Designing a minibinder for a lipocalin-like protein

An isoleucine, flanked by two acidic residues, sits in a loop on the target, a lipocalin-like domain-containing protein from Flavobacteriaceae. A helical minibinder of 65 residues is modelled against it. All structures and binding changes here are computed, and none has been observed experimentally.

Target sequence: MKKINLASLILISLMFINCSSDDDDDNQEAASIIGQWKLESKLFGGNQLTLDDCEQGEGVIFTDNFIANFIIVDIEGFEPDIIQEGFEDCDFRYAEYTYLLNETNKLLYRIVEGEGATAGVDDSITIFEIEILNNQSLRIKSIARSNQGTINDVEMNSVDIDASSRQTLIYTR

Starting binder: MRERLLYLLINFFKAFPEDLPPEELFEKFLEFLFDYSGEIDIDSYEEARELFDENYDEVRREVRR

A model of the two together, with the target as the first chain:
Amino acid sequence: MKKINLASLILISLMFINCSSDDDDDNQEAASIIGQWKLESKLFGGNQLTLDDCEQGEGVIFTDNFIANFIIVDIEGFEPDIIQEGFEDCDFRYAEYTYLLNETNKLLYRIVEGEGATAGVDDSITIFEIEILNNQSLRIKSIARSNQGTINDVEMNSVDIDASSRQTLIYTR
Amino acid sequence: MRERLLYLLINFFKAFPEDLPPEELFEKFLEFLFDYSGEIDIDSYEEARELFDENYDEVRREVRR
Repeated sequence: MKKINLASLILISLMFINCSSDDDDDNQEAASIIGQWKLESKLFGGNQLTLDDCEQGEGVIFTDNFIANFIIVDIEGFEPDIIQEGFEDCDFRYAEYTYLLNETNKLLYRIVEGEGATAGVDDSITIFEIEILNNQSLRIKSIARSNQGTINDVEMNSVDIDASSRQTLIYTR
Repeated sequence: MRERLLYLLINFFKAFPEDLPPEELFEKFLEFLFDYSGEIDIDSYEEARELFDENYDEVRREVRR
């Protein structure tokens, strides 16, 4: 979670989201990713993982100002950021990212912006394929990562994630 | 942290049954952890390395029973 995420959001948003300009041109309304999603299941390398009682409370919130807050069970043992109803004994935290969509190619970019010497130079970007997005379901699968350059260079700098290591996240709302 | 990482190591081996050399297997485990948290800081990396090195062979054997 980085303080710089908000400062760079404006520069990135002009490249990837067409919903800010003209909703009237959509002949087929795509479901919006914006809002809160509850985790239904996870796959690693195509194999379904067992979720414990706390992991069943995980989720993600996408905002209309390009922030994705993943709600995850904390592995570091810090005080919880969030207490959720029905999960009061669980240690959840927000993992905050900047996000962008490429709706033409059905991609979600999850971005951690560079800091210090790498500010504005090297971001950490995970690329997800959006396999399903409708009013009830969101399914995303990690396919590539970049740790150099910015979103403008992501296609040239990204390295494919091996199929056996791809994470699929399945959400409902 | 250590109990949570051990749980995740067990789930990793349930989801990733391939035999690889330990260094490659650890790299896959890091990919598994990275996708969960999105980013692993240096202290978490060192704890994950130690936990993996100490436990992976026993955990793999137990998962395969």

Each variant is built on and compared with the reference, the best design so far. All changes are in the binder, and they carry forward only when a variant becomes the reference.

What does Y7W/E39R do? Y7, in helix 1, hydrogen-bonds to the target's E55 and the backbone of T50 and D52, while loop residue E39 grazes Y97 and V112. Prediction: The pair destabilizes the complex. W7 packs in the same area without those hydrogen bonds, a likely cost, and R39 only brushes V112.

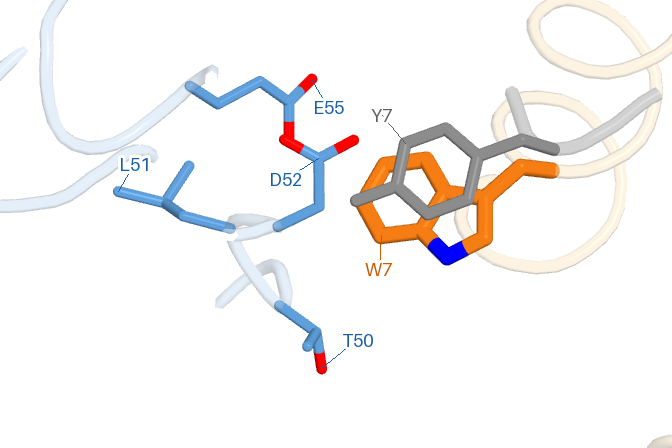
Y7W beside target T50, L51, D52 and E55, with the old side chain gray, the new one orange and the target blue. In every panel, a dashed line is a polar contact in that particular model; only those that persist from model to model count as bonds in the text.

How does E31D/E39L fare? E31, in helix 2, forms a salt bridge with the target's R145 and rests on S165; E39 makes little contact. Prediction: The variant is damaging. D31 keeps the bridge and L39 reaches the target's I75, so the contacts leave this unexplained.

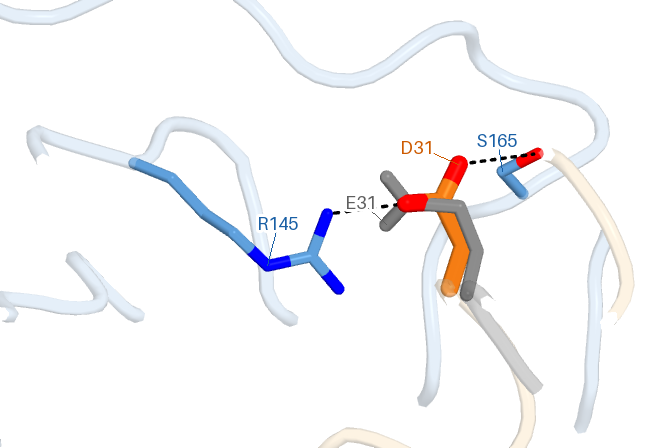
E31D with target R145 and S165.

What follows from K28F/F32Y in helix 2? K28 pairs with the target's D162 and hydrogen-bonds to S164 and S165; F32 lies against F44 and L49. Prediction: The complex is strongly destabilized, with no reliable binding arrangement. Lost polar contacts or a hydroxyl in a nonpolar patch could be responsible.

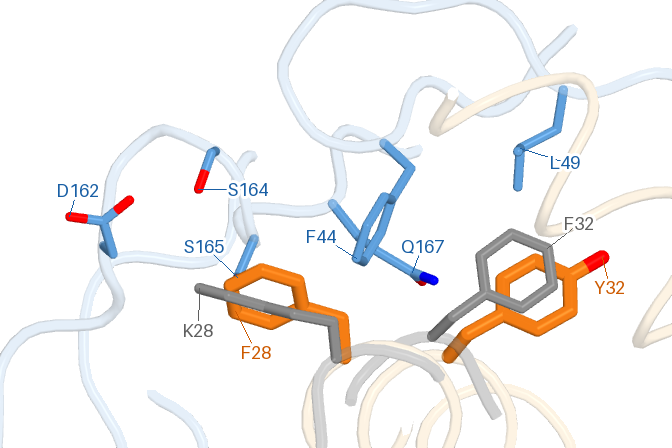
K28F/F32Y near target F44, L49, D162, S164 and S165.

What about Y7M/L8V? Y7 bonds to the target's T50, D52 and E55, and neighboring L8 touches I75. Prediction: These changes are damaging, and the binder's placement becomes uncertain. Methionine probably cannot replace tyrosine's hydrogen bonds, and valine has less reach.

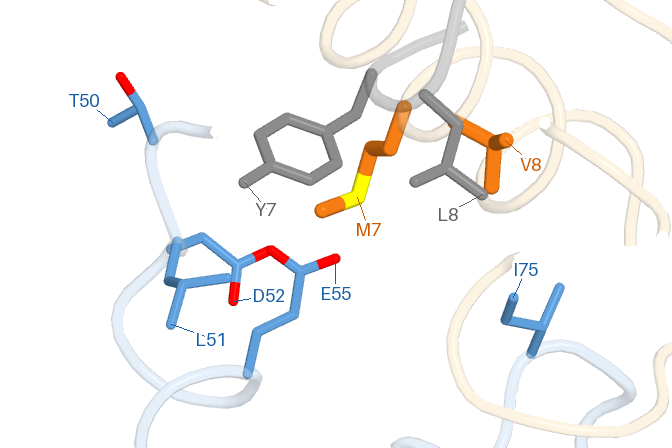
Y7M/L8V near target T50, D52, E55 and I75.

How does L8G/F34I compare? L8 contacts the target's I75, and F34, in helix 2, leans on R145. Prediction: The variant destabilizes the complex. I34 still meets R145, but G8 has no lasting contact, and the binder's R4 loses its salt bridge to E55. Glycine may loosen helix 1.

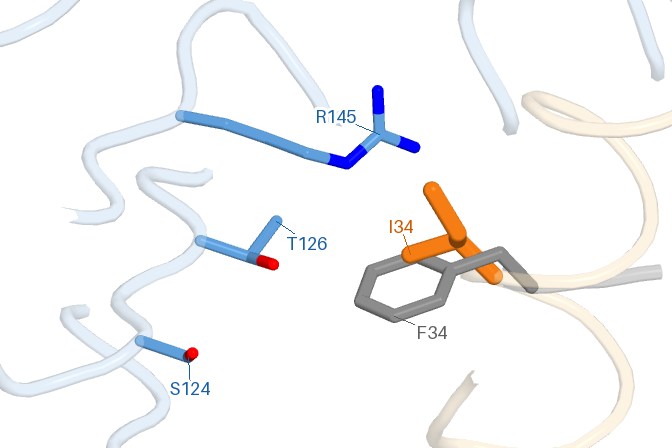
F34I with target S124, T126 and R145.

What happens with S37D/G38S? Both residues, where helix 2 ends, hydrogen-bond through the backbone to the target's Y97. Prediction: The pair is tolerated, with little net change. S38 adds contact with Y97, while D37 pairs with the target's R93 but approaches acidic D74. Gains and repulsion may cancel.

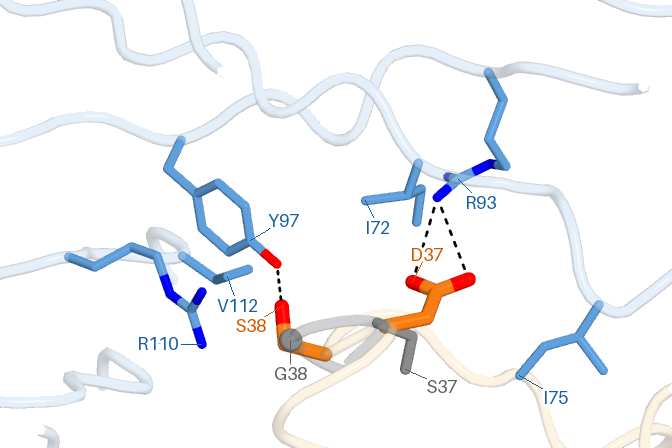
S37D/G38S near target I72, R93 and Y97.

What is the effect of F32P/Y36I? F32 covers the target's F44 and L49, and Y36, a helical turn later, touches K42 and L49. Prediction: The variant is severely damaging, and no dependable pose emerges. Proline probably distorts helix 2 as well as removing an aromatic contact.

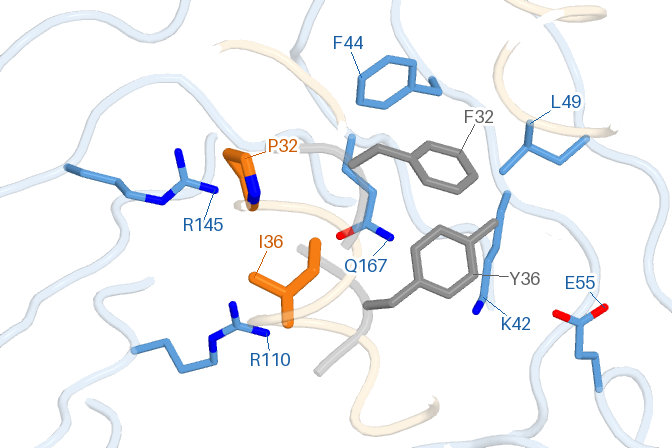
F32P/Y36I laid onto the earlier design's pose, near target K42, F44 and L49.

Where does F32M/G38E lead? F32 meets the target's F44 and L49, and G38 bonds to Y97. Prediction: The complex is destabilized and its geometry is unclear. Flexible methionine may be a poor substitute for a flat ring, though glutamate could also contribute.

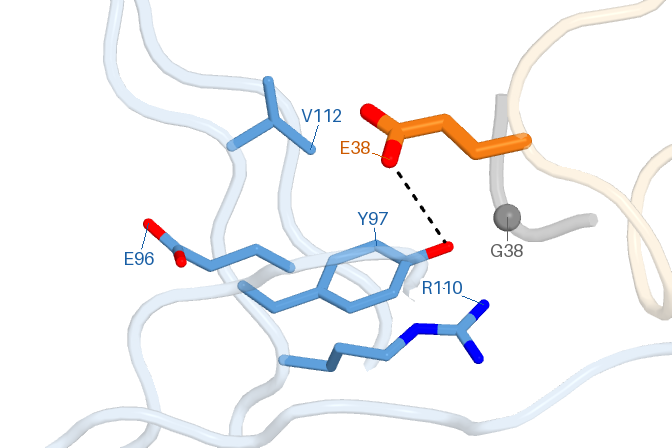
G38E with target E96, Y97 and R110.

What does L8V/D35E do? L8 rests on the target's I75; D35, in helix 2, pairs with R145 and touches Q167. Prediction: The changes are damaging. E35 adds a salt bridge to the target's R110, but V8 slips off I75 and the binder's R4 loses its bridges to D52 and E55. Those losses seem to outweigh the gain.

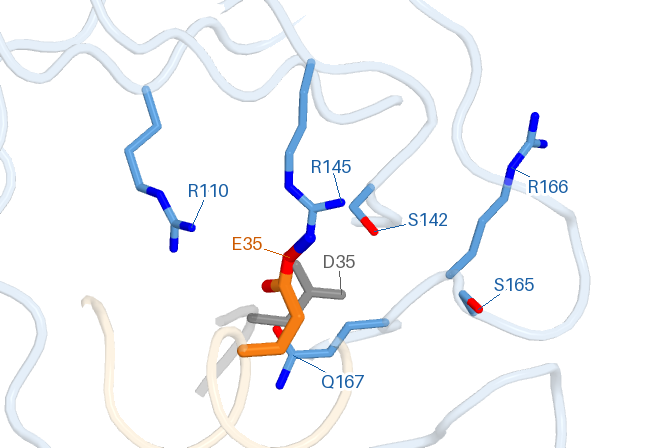
D35E with target R110, R145 and Q167.

How does L8W/Y36K fare? L8 touches the target's I75, and Y36 lies along K42 and L49. Prediction: This pair destabilizes the complex. Both new residues engage the target's E55, while the binder's R4 and Y7 lose their bonds to it. That competition may be costly, as may placing K36 near the target's positive K42.

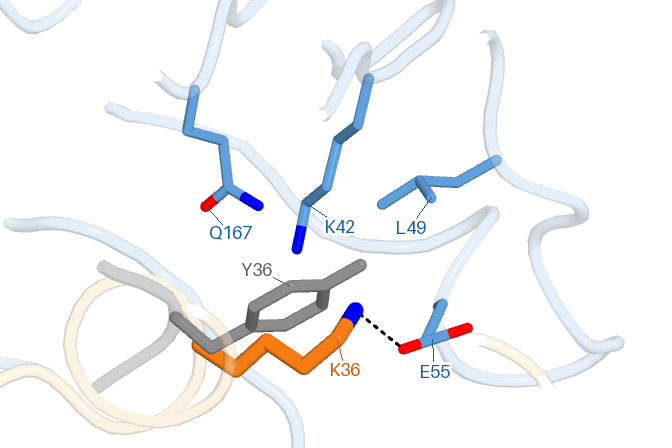
Y36K with target K42, L49 and E55.

What about Y7N/E31Q? Y7 hydrogen-bonds to the target's T50, D52 and E55, and E31 pairs with R145. Prediction: The variant is damaging, leaving the binder without a well-defined position. Asparagine may be too small to both pack and bond as tyrosine does.

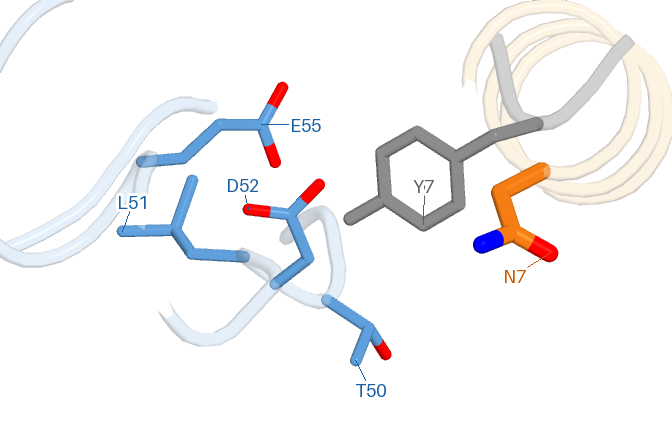
Y7N near target T50, D52 and E55.

What comes of Y7E/Y36N? Y7 sits against the target's D52 and E55, and Y36 against K42 and L49. Prediction: The complex is destabilized. N36 hydrogen-bonds to K42, but E7 gives up tyrosine's bonds and is probably repelled by D52.

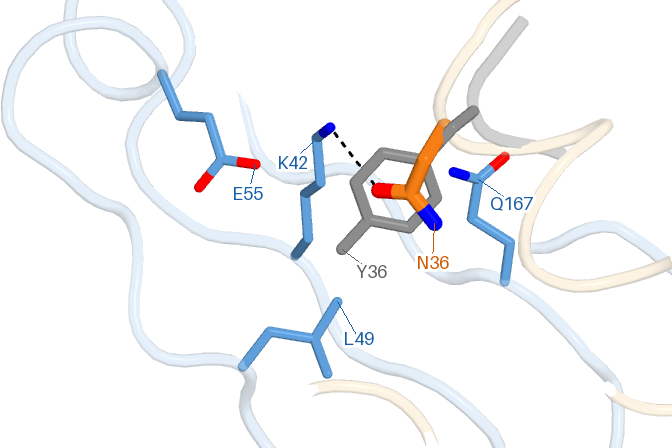
Y36N with target K42, L49 and E55.

How does A15N/Y36M compare? A15, in helix 1, touches the target's F44 and bonds through its backbone to N47; Y36 contacts K42 and L49. Prediction: The changes are damaging, and the modelled pose is unreliable. Asparagine may crowd F44, although neither change is tested alone.

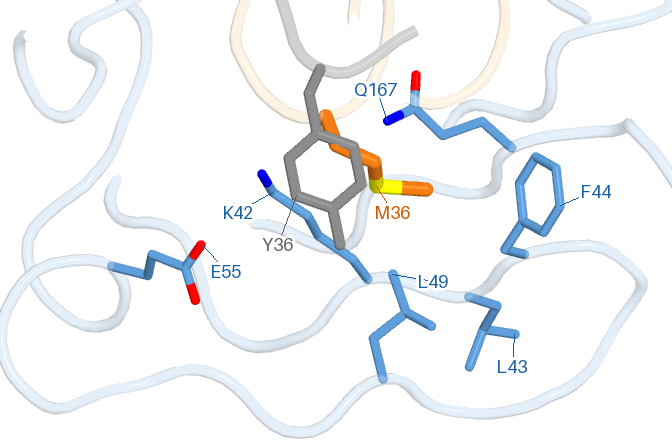
Y36M near target K42, F44 and L49.

What happens with Y36Q/S44V? Y36 rests on the target's K42 and L49, and S44, in helix 3, hydrogen-bonds to E76. Prediction: The pair stabilizes the complex and becomes the reference. Q36 hydrogen-bonds to K42, and V44 packs against I75 and E76. A neutral amide suits lysine and valine suits isoleucine, so either could help.

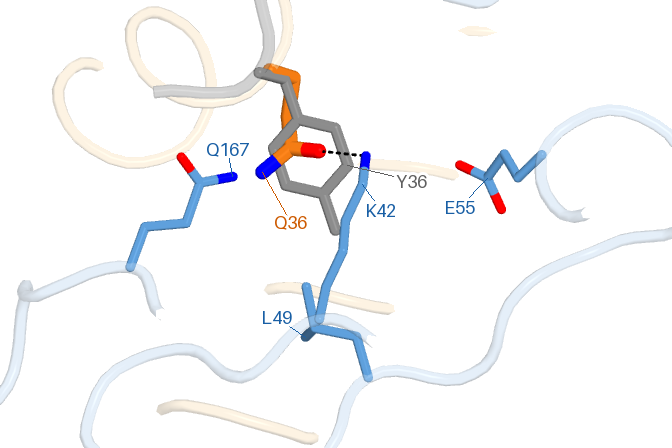
Y36Q with target K42, L49 and E55.

What follows from R4W/L5G in helix 1? R4 forms salt bridges with the target's D52 and E55, and both residues touch I75. Prediction: The variant is highly damaging, and no trustworthy arrangement is found. Losing charge pairing and nonpolar packing together is a plausible cause.

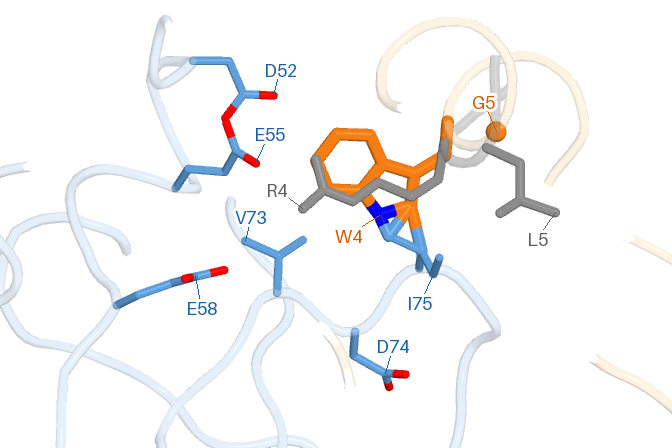
R4W/L5G near target D52, E55, V73 and I75.

What is the effect of Y7H/E31K? Y7 bonds to the target's T50, D52 and E55, and in this reference E31 hydrogen-bonds to S165. Prediction: The changes are advantageous, giving a new reference. H7 keeps the bonds to E55 and the T50 backbone, the binder's N11 gains contact with L49, and K31 makes no steady contact. Histidine's polar ring appears to fit, but the credit cannot be divided.

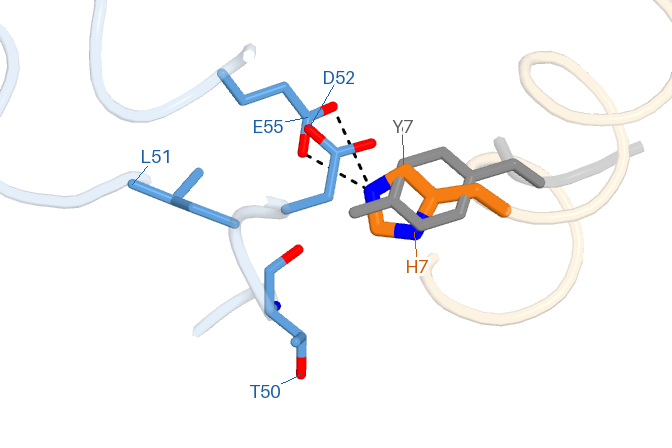
Y7H with target T50, D52 and E55.

Where does F12Y/F32M lead? F12, in helix 1, and F32 both press on the target's F44, and F32 also meets L49. Prediction: The complex is greatly destabilized. Both new residues touch F44, but M32 misses L49, and the binder's S37 and V44 leave I75. Poorer nonpolar packing is the likely reason.

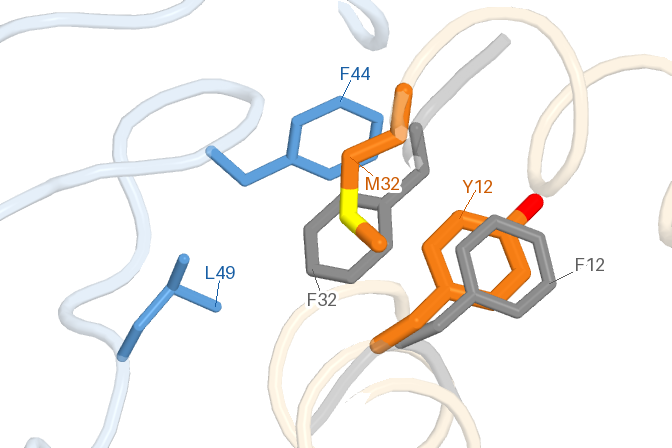
F12Y/F32M with target F44 and L49.

What does F32H/Q36S do? F32 spans the target's F44 and L49, and Q36 bonds to K42. Prediction: This variant is very damaging. H32 retains only F44, and S36 loses the K42 bond, probably because serine is too short.

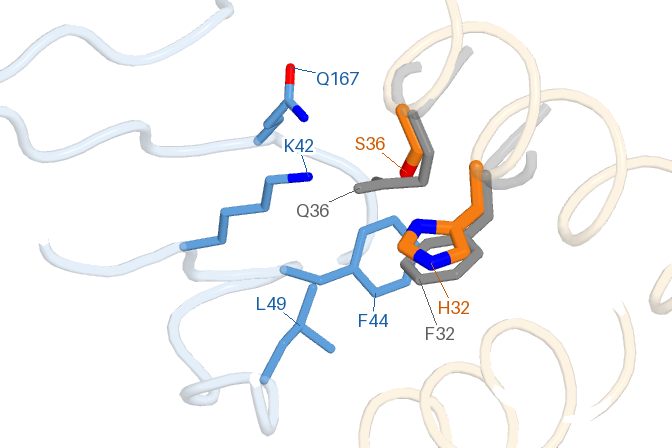
F32H/Q36S near target K42, F44 and L49.

How does L8H/G38Q fare? L8 contacts the target's I75, while G38 now only skims R93 and Y97. Prediction: The pair stabilizes the complex and becomes the reference. H8 stays on I75, and the binder's L33 joins it. Q38 packs against the target's I72, A95 and Y97 and hydrogen-bonds to Y97. Filling that surface may explain the gain, though the changes are not separated.

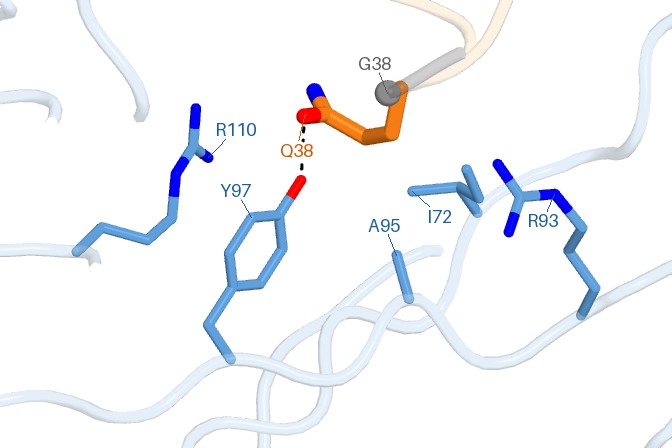
G38Q with target I72, A95 and Y97.

The best design overall carries Y7H/L8H/E31K/Y36Q/G38Q/S44V. It has a confidently modelled interface and is predicted to form a far more stable complex than the starting binder.

Final binder: MRERLLHHLINFFKAFPEDLPPEELFEKFLKFLFDQSQEIDIDVYEEARELFDENYDEVRREVRR

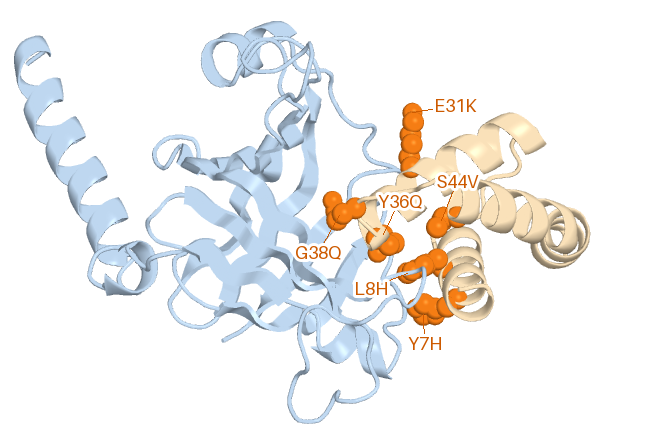
The final complex, with the target pale blue, the binder pale orange and the changed side chains as orange spheres.

What does this target want? Since every change comes paired with another, preferences at single positions are inferences. The predictions favor covering two nonpolar sites: the target's I75, using binder M1, L5, H8, L33 and V44, and its F44/L49 patch, using F12, A15, F16 and especially F32.

Around these sites, they favor complementary polar groups. Binder R4 and a hydrogen-bonding ring at position 7 face the target's acidic D52 and E55. Binder D35 pairs with the target's R145, and long, neutral glutamines at 36 and 38 reach its K42 and Y97.

The predictions argue against replacing binder F32, shrinking position 8, putting glycine or proline within the contact helices, or placing an acid at 7 or lysine at 36. They also discourage adding a salt bridge at the expense of those R4 already makes.